Student: The target is a bacterial acyl carrier protein, with this sequence: MSVNLETVARQKLAAVLTSPVEIGLLDADANMRDAYGLTSLNKILFITSLCQEAGINLTGLTEGDLAHMNTLGDVIRILAPLVDAPAVNHLQGA

The starting binder is a nanobody, with this sequence: EVQLVESGGGVVQPGGSLRLSCAASGFTSGPLAMYWYRQAAGIERELIASIGRGGEDSYVDSVKGRFTISRDNSENTMYLQMNSLRAEDTGLYYCAAIGFDPSGRLALYWGQGTLVTVSS

This is the structural model for those sequences.
């Protein structure tokens, strides 16, 4: 059964913010640094803990992927393809 | 190859202090972030302190004011200064670090854990 990525992402983002925020009030389209004060350190912690909870292999992420994670929506979009991928994927695109 | 080597654990009386160290080697440009986790018996491992490459730090409420995380980027070594220790601080303390491997992929690494016992 697939993990509900958005729910876990909201929980993990809220957990690393310096001010309390209701997970339902997080705006998925807002820049997380600008709207919520997400520091570079806390962004890394957020992504790491989210991947651990969701069972996502971190080696699927590049520096460019991290650089493009500016909103909660970006995080979900970038990570969603990785949730169901096995560690070794024998099915390559033709 | 990346390695994290922890040291500094031991037995200490309540109110005492310990300093933990974690030396990181093998990261391409040094770790992006380093962490201390602790695990008490029968409880999931919990994050207690974090530190970034730029020195910004973060703590859980239960250790704020008592624990101080720091890092020496020239040696890629992280420290945890633990003051005013309490019985509830007893547990296995793990160093963790995240950074890019030589192929540019993000990876998380763990140390072996170092035991801290706060006991009369």
């Amino acid at each position: 059964m697939s993990v509900n990525l958005e729910t876990v992402a909201r929980q993990k983002l809220a957990a690393v913010l310096t001010s309390p925020v209701e997970i339902g009030l997080l705006d998925a389209d807002a820049n997380m640094r600008d709207a919520y004060g997400l520091t570079s350190l806390n962004k890394i912690l957020f992504i790491t803990s989210l991947c651990q909870e969701a069972g996502i292999n971190l080696t699927g992420l590049t520096e460019g992927d991290l650089a493009h994670m500016n909103t909660l929506g970006d995080v979900i979009r970038i990570l969603a393809p990785l949730v169901d991928a096995p560690a070794v994927n024998h099915l390559q695109g033709a | 190859e990346v390695q994290l080597v922890e040291s500094g654990g031991g037995v200490v009386q309540p109110g005492g202090s310990l300093r933990l160290s974690c030396a990181a080697s093998g990261f391409t440009s040094g770790p992006l972030a380093m962490y201390w986790y602790r695990q008490a018996a029968g409880i999931e491992r919990e994050l207690i302190a974090s530190i970034g490459r730029g020195g910004e730090d973060s703590y859980v409420d239960s250790v704020k004011g008592r624990f101080t995380i720091s890092r020496d980027n020239s040696e890629n070594t992280m420290y945890l200064q633990m003051n005013s220790l309490r019985a509830e601080d007893t547990g296995l303390y793990y160093c963790a670090a995240i950074g890019f491997d030589p192929s540019g992929r993000l990876a998380l690494y763990w140390g072996q854990g170092t035991l801290v016992t706060v006991s009369s």

How does it sit on the target?

Tutor: All the structures and binding verdicts here are computed, not measured. Residues are numbered sequentially along each chain, not by an antibody scheme. In the binder's CDR1, Leu32 and Ala33 rest against target Ile44, and Tyr35 against target Leu45. In CDR2, Ser50 and Glu56 meet target Leu41. CDR3 sets Ile98 against target Ile44 and Thr48, Phe100 against target Thr62, Glu63 and Leu66, Arg105 against target Thr59, and Leu106 against target Leu61 and Leu66.

Student: In the first round, does G52R/F100W/L106A leave binding unchanged?

Tutor: No, predicted binding falls sharply, and the start remains the incumbent. The mutations enlarge Gly52, which grazes target Leu41, and Phe100, while trimming the leucine that meets target Leu61 and Leu66. Crowding and lost hydrophobic contact are both plausible, but the variant has no reliable placement, and no single mutation can be blamed.

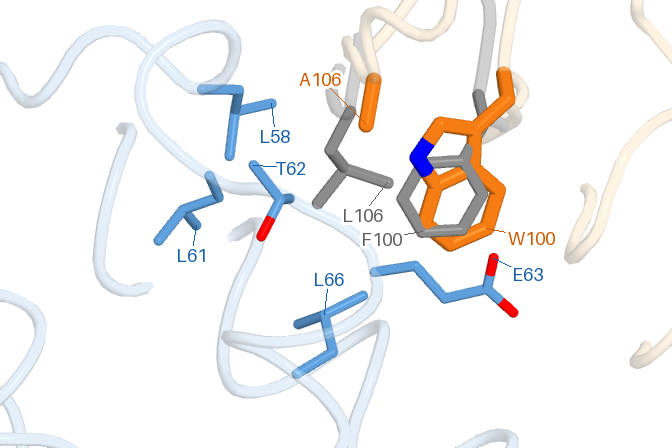
F100W/L106A overlaid on the earlier pose, with old side chains gray, new ones orange, and target Leu58, Leu61, Thr62, Glu63 and Leu66 blue. Throughout, dashed lines are the polar contacts of just the one model drawn; a bond that most other predictions lack is treated as absent in the text.

Student: Would Y35W/I98Y/G104S be worth keeping?

Tutor: No, computed binding declines steeply, with no dependable pose. Larger aromatics replace Tyr35, beside target Leu45, and Ile98, beside target Ile44 and Thr48, while Gly104 gains a side chain near target Leu61. Together they may be too bulky for this surface.

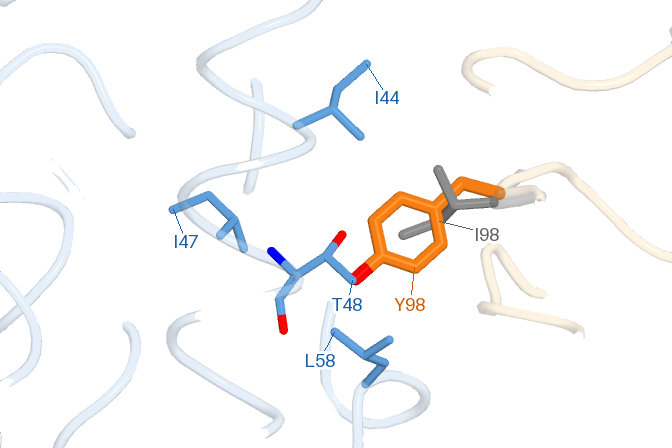
I98Y overlaid on the earlier pose, with target Ile44, Ile47, Thr48 and Leu58.

Student: Is binding diminished in the F100L variant?

Tutor: No, it is predicted to be enhanced, and this becomes the incumbent. Where Phe100 spans target Thr62, Glu63 and Leu66, Leu100 leans only on Glu63. The contacts alone don't explain the gain, though a smaller side chain may let CDR3 settle more comfortably.

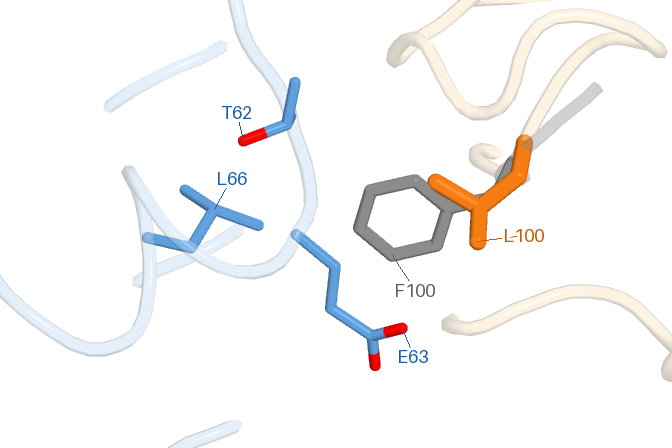
F100L beside target Thr62, Glu63 and Leu66.

Student: Is G104R a gain or a loss for binding?

Tutor: Seemingly neither; the prediction is a wash, so the incumbent stays. Neither glycine nor arginine keeps a consistent contact with the target in this comparison, which probably leaves the new charge little to do.

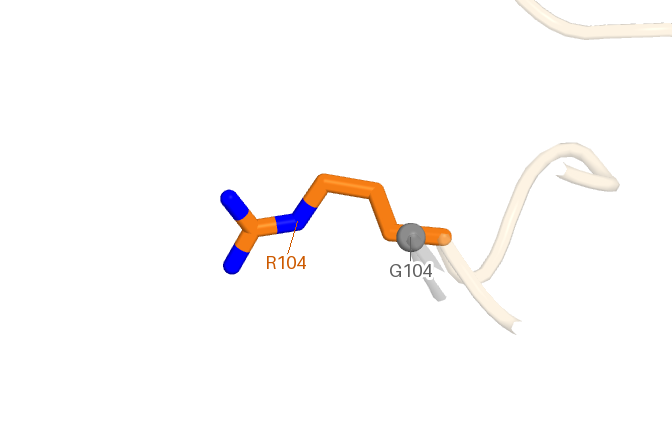
G104R, with the old binder overlaid on the new pose and no target residue close enough to draw.

Student: Is binding impaired by L108Q?

Tutor: Not at all; modelled binding improves, and L108Q joins F100L in the incumbent. Leu108 lies against target Thr48, whereas Gln108 only brushes target Leu58. Meanwhile, binder Arg105 gains contact with target Thr62. The benefit may therefore be indirect, with a polar residue here letting another part of CDR3 sit closer.

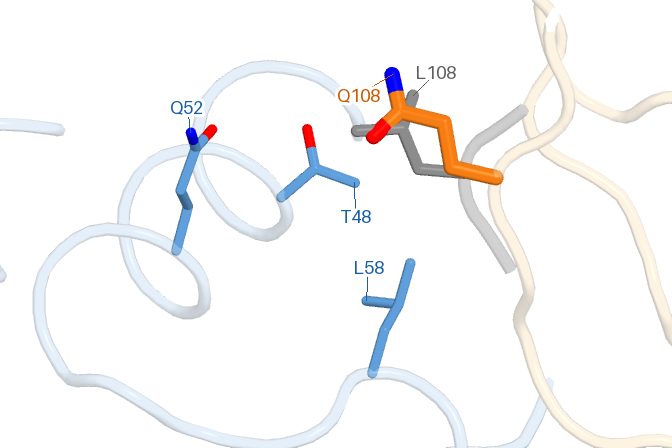
L108Q with target Thr48, Gln52 and Leu58.

Student: Does P31I leave binding unchanged?

Tutor: Yes, predicted binding is about the same, and the mutation is not carried forward. Neither Pro31 nor Ile31 steadily engages the target, so the new hydrophobic side chain apparently has nothing to cover.

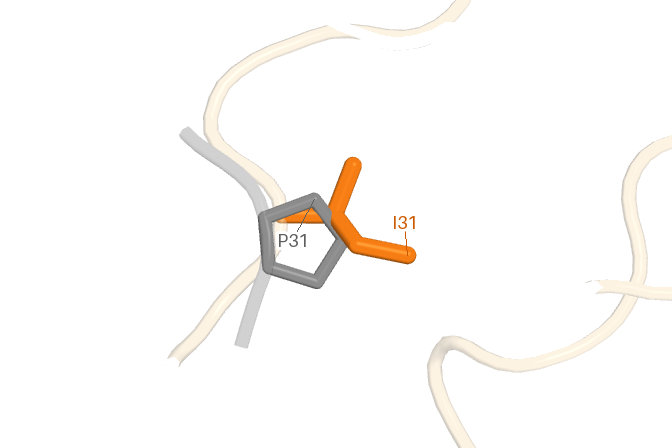
P31I, with no target residue near enough to show.

Student: If A33F were adopted, would it be worth keeping?

Tutor: No, expected binding drops a long way. Ala33 already reaches target Ile44 with just a methyl group, which suggests little room for a phenyl ring. The variant's placement is too uncertain to confirm a clash.

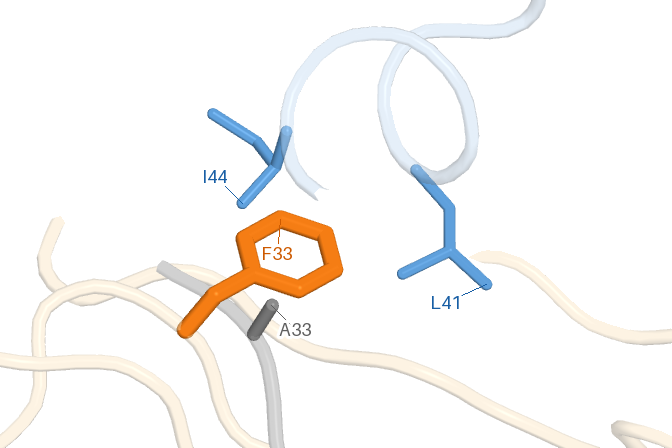
A33F near target Leu41 and Ile44.

Student: Is binding diminished with E56F?

Tutor: Yes, greatly, in the prediction. Binder Glu56 rests on target Leu41, and with phenylalanine no trustworthy pose emerges. A neighbouring leucine might seem to invite a hydrophobic ring, but glutamate can offer its methylene groups while leaving its charged tip in water, and that flexible shape may fit better.

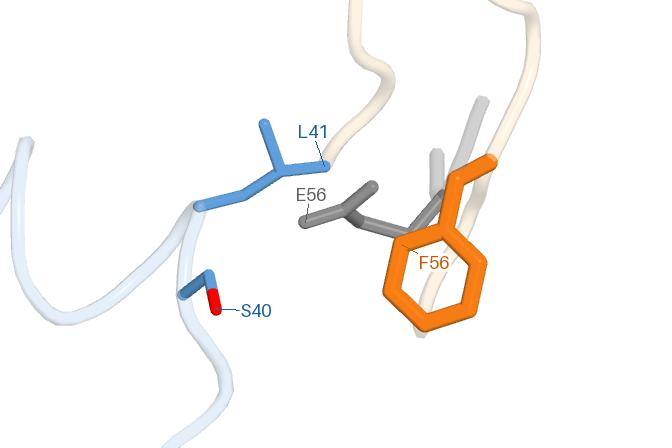
E56F beside target Ser40 and Leu41.

Student: Would you call L32Y a gain or a loss?

Tutor: Seemingly a large loss in computed binding. In the incumbent, Leu32 only skims target Ile44, Glu63 and Leu66. Tyr32 presses against that isoleucine and leucine and hydrogen-bonds to the glutamate, but binder Arg105 loses target Thr62. The ring may gain its contacts at the expense of CDR3's fit.

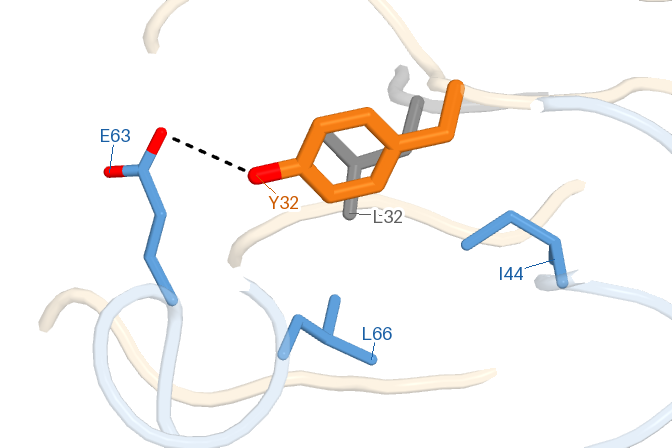
L32Y among target Ile44, Glu63 and Leu66.

Student: Is binding impaired by A107M?

Tutor: No, it is predicted to be preserved, and the incumbent stands. Ala107 grazes target Leu58, while the longer Met107 lies against target Thr59. That contact apparently adds too little to matter.

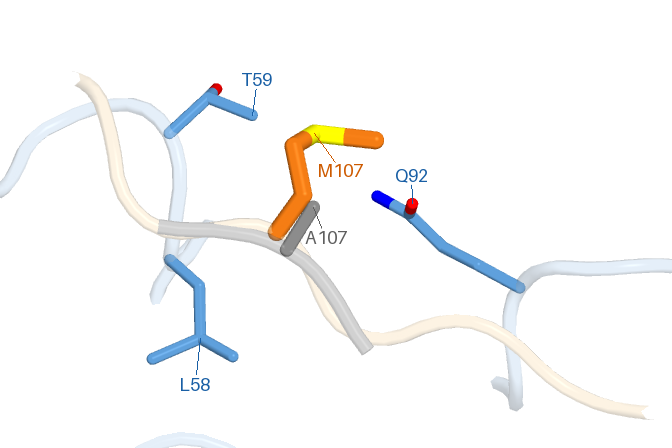
A107M with target Leu58, Thr59 and Gln92.

Student: Does D57T/S58D/G104R leave binding unchanged?

Tutor: No, predicted binding goes up, and all three mutations enter the incumbent. Binder Thr57 brushes target Leu41, as Asp57 does. Binder Asp58 keeps serine's light touch on that leucine and adds one on target Asn42. Gly104 now skims target Leu61, Thr62 and Glu63, and Arg104 skims the latter two.

Arginine's charge might complement target Glu63, but no salt bridge appears between them, and G104R alone is neutral in the earlier round. These faint contacts don't reveal which mutation helps.

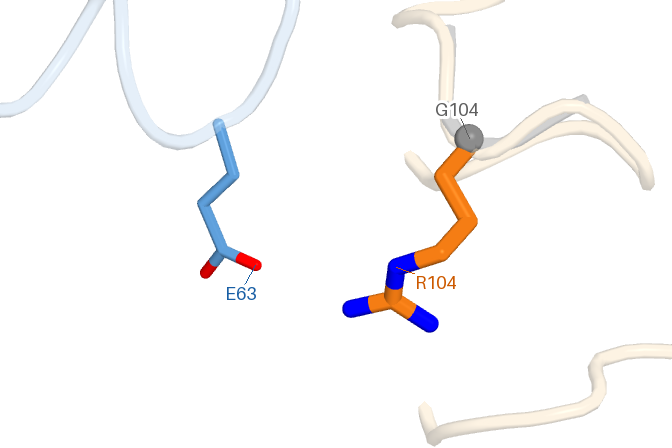
G104R beside target Glu63.

Student: Would E56W/L106Y/Q108N be worth adopting?

Tutor: No, modelled binding declines severely, and the variant cannot be placed reliably. In the incumbent, Leu106 nestles among target Leu58, Leu61 and Leu66, and its backbone hydrogen-bonds to the backbones of target Thr59 and Leu61. Tyrosine may overfill that site. However, tryptophan also replaces Glu56 against target Leu41, and Gln108 is shortened near target Leu58, so the cause stays unresolved.

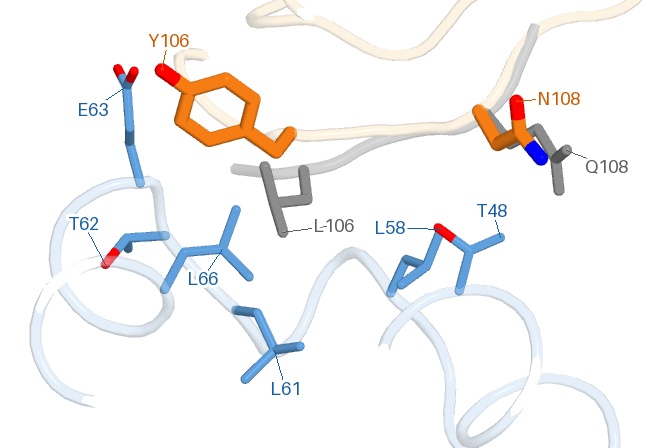
L106Y/Q108N overlaid on the earlier pose, with target Thr48, Leu58, Leu61, Thr62, Glu63 and Leu66.

Student: Is binding diminished in the R105Y variant?

Tutor: Yes, the predicted loss is large. Arg105 lies along target Thr59 and Thr62 and hydrogen-bonds to the backbone of target Gly60. Tyr105 instead meets target Asn57 and Thr59, and the binder shifts. Its Leu106 loses both backbone hydrogen bonds, and its Ala33 leaves target Ile44.

New contacts don't compensate: binder Tyr35 hydrogen-bonds to the backbone of target Leu41, binder Ser50 hydrogen-bonds to target Asn42, and binder Asp58 meets target Thr39. Arginine seems to help align CDR3 with the target backbone.

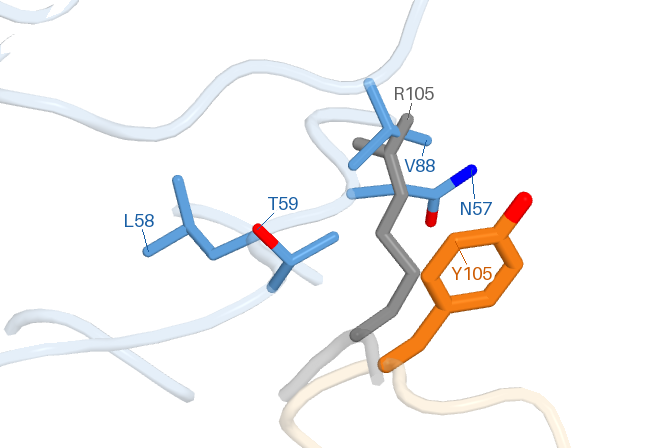
R105Y, with the old binder overlaid on the new pose, near target Asn57, Leu58, Thr59 and Val88.

Student: Is E56H a gain or a loss, in your view?

Tutor: Seemingly a heavy loss in predicted binding. Glu56 sits firmly against target Leu41, but His56 hardly reaches it. Taken with E56F, this suggests that a ring, polar or not, substitutes poorly for glutamate, though shape and charge can't be separated here.

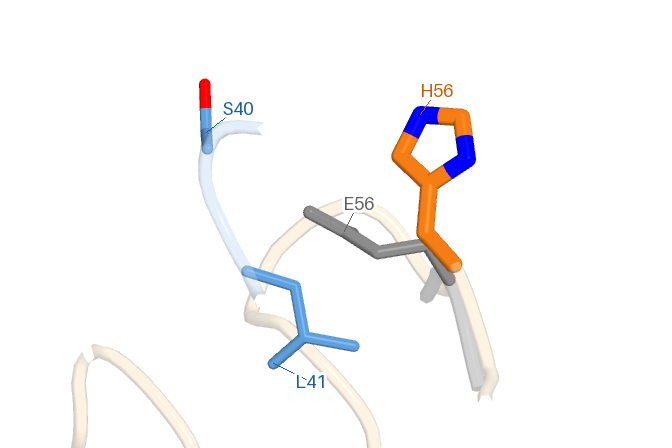
E56H near target Ser40 and Leu41.

Student: Is binding impaired by A33V?

Tutor: Yes, computed binding is badly impaired. Val33 keeps alanine's contact with target Ile44 and adds target Leu41, while binder Arg105 gains a hydrogen bond to the backbone of target Thr59. Those additions don't explain the loss. Since phenylalanine also fares badly here, the likely inference is that extra bulk strains a close fit.

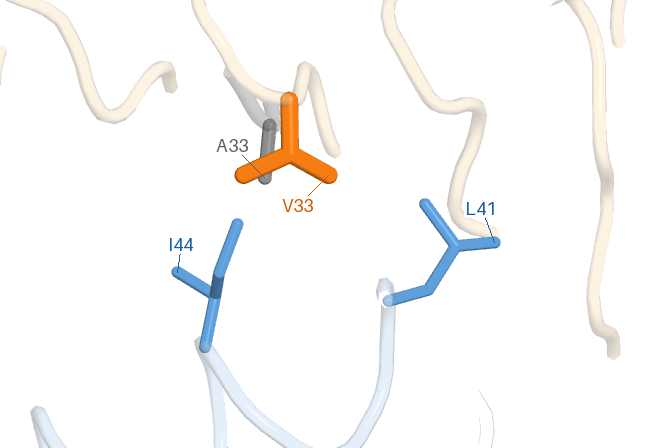
A33V beside target Leu41 and Ile44.

Student: Does S50N/R105L/L106I leave binding unchanged?

Tutor: No, expected binding goes far down, with no credible pose. Ser50 grows beside target Leu41, Leu105 lacks arginine's side-chain donors for the backbone of target Gly60, and Ile106 brings a different branching pattern to the target's leucine cluster. Any of these could contribute.

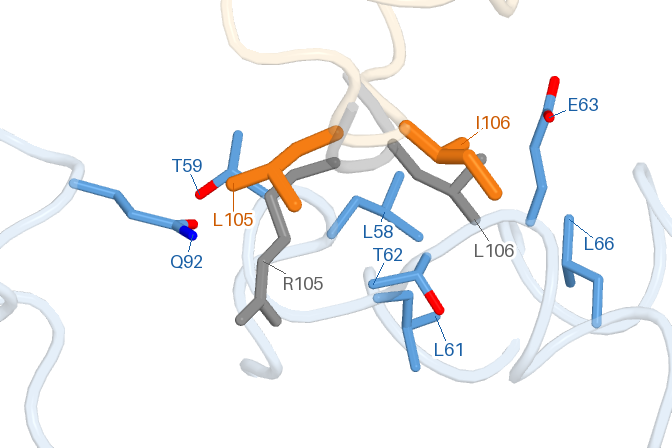
R105L/L106I with target Leu58, Thr59, Leu61, Thr62, Glu63, Leu66 and Gln92.

Student: If L106M were adopted, would it be worth keeping?

Tutor: No, predicted binding declines, though less drastically than in the previous round. Met106 retains leucine's contacts with target Leu58, Leu61 and Leu66 and both backbone hydrogen bonds. It also reaches target Thr62, and binder Arg105 gains a hydrogen bond to the backbone of target Thr59. No lost contact accounts for the decline; perhaps flexible methionine costs more to hold in place.

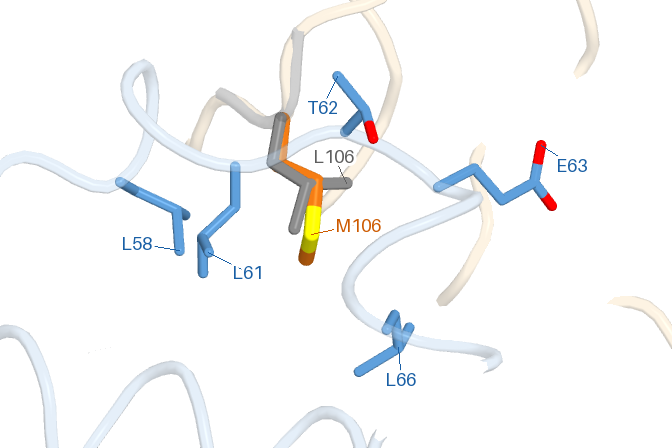
L106M among target Leu58, Leu61, Thr62, Glu63 and Leu66.

Student: Is binding diminished with S50F/D58I/L106P?

Tutor: Yes, it is predicted to be far weaker, and the binder's position becomes uncertain. Proline lacks a backbone NH, so it could disrupt the pairing that Leu106 makes with target Thr59 and Leu61. Binder Ser50 and Asp58 also turn bulkier and hydrophobic near target Leu41, so proline can't be singled out.

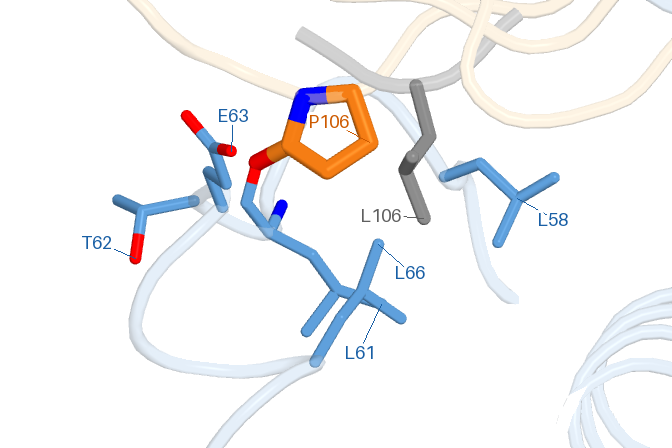
L106P with target Leu58, Leu61, Thr62, Glu63 and Leu66.

Student: Which design ranks best overall?

Tutor: The incumbent carrying D57T/S58D/F100L/G104R/L108Q, with a confidently modelled interface and far better predicted binding than the start. Its sequence is: EVQLVESGGGVVQPGGSLRLSCAASGFTSGPLAMYWYRQAAGIERELIASIGRGGETDYVDSVKGRFTISRDNSENTMYLQMNSLRAEDTGLYYCAAIGLDPSRRLAQYWGQGTLVTVSS

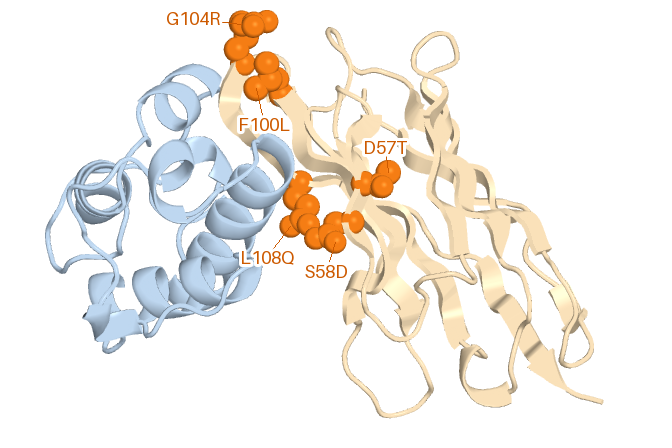
The whole final complex, with the target pale blue, the binder pale orange, and side chains that differ from the start as orange spheres.

Student: What does this target want from a binder?

Tutor: The predictions favor covering two hydrophobic patches. At one, binder Leu106 fits among target Leu58, Leu61 and Leu66 and pairs its backbone with target Thr59 and Leu61. Beside it, the long, polar Arg105 bonds to the backbone of target Gly60, while binder Arg53 forms a salt bridge with target Glu63.

At the other, on a target helix, they favor tiny Ala33 against target Ile44 and flexible Glu56 against target Leu41. Binder Ser50 also meets that leucine, aliphatic Ile98 covers target Ile44 and Thr48, and framework Leu47 meets target Leu45, though no round isolates these three. Around the edges, they prefer leucine to phenylalanine at binder position 100, glutamine to leucine at 108, and Thr57, Asp58 and Arg104 as a set.

They disfavor added bulk at binder position 33, rings at 56, tyrosine at 32 or 105, and even methionine at 106. Several of those mutations add contacts yet lower predicted binding, so preserving the close fit appears to matter more than touching more of the target.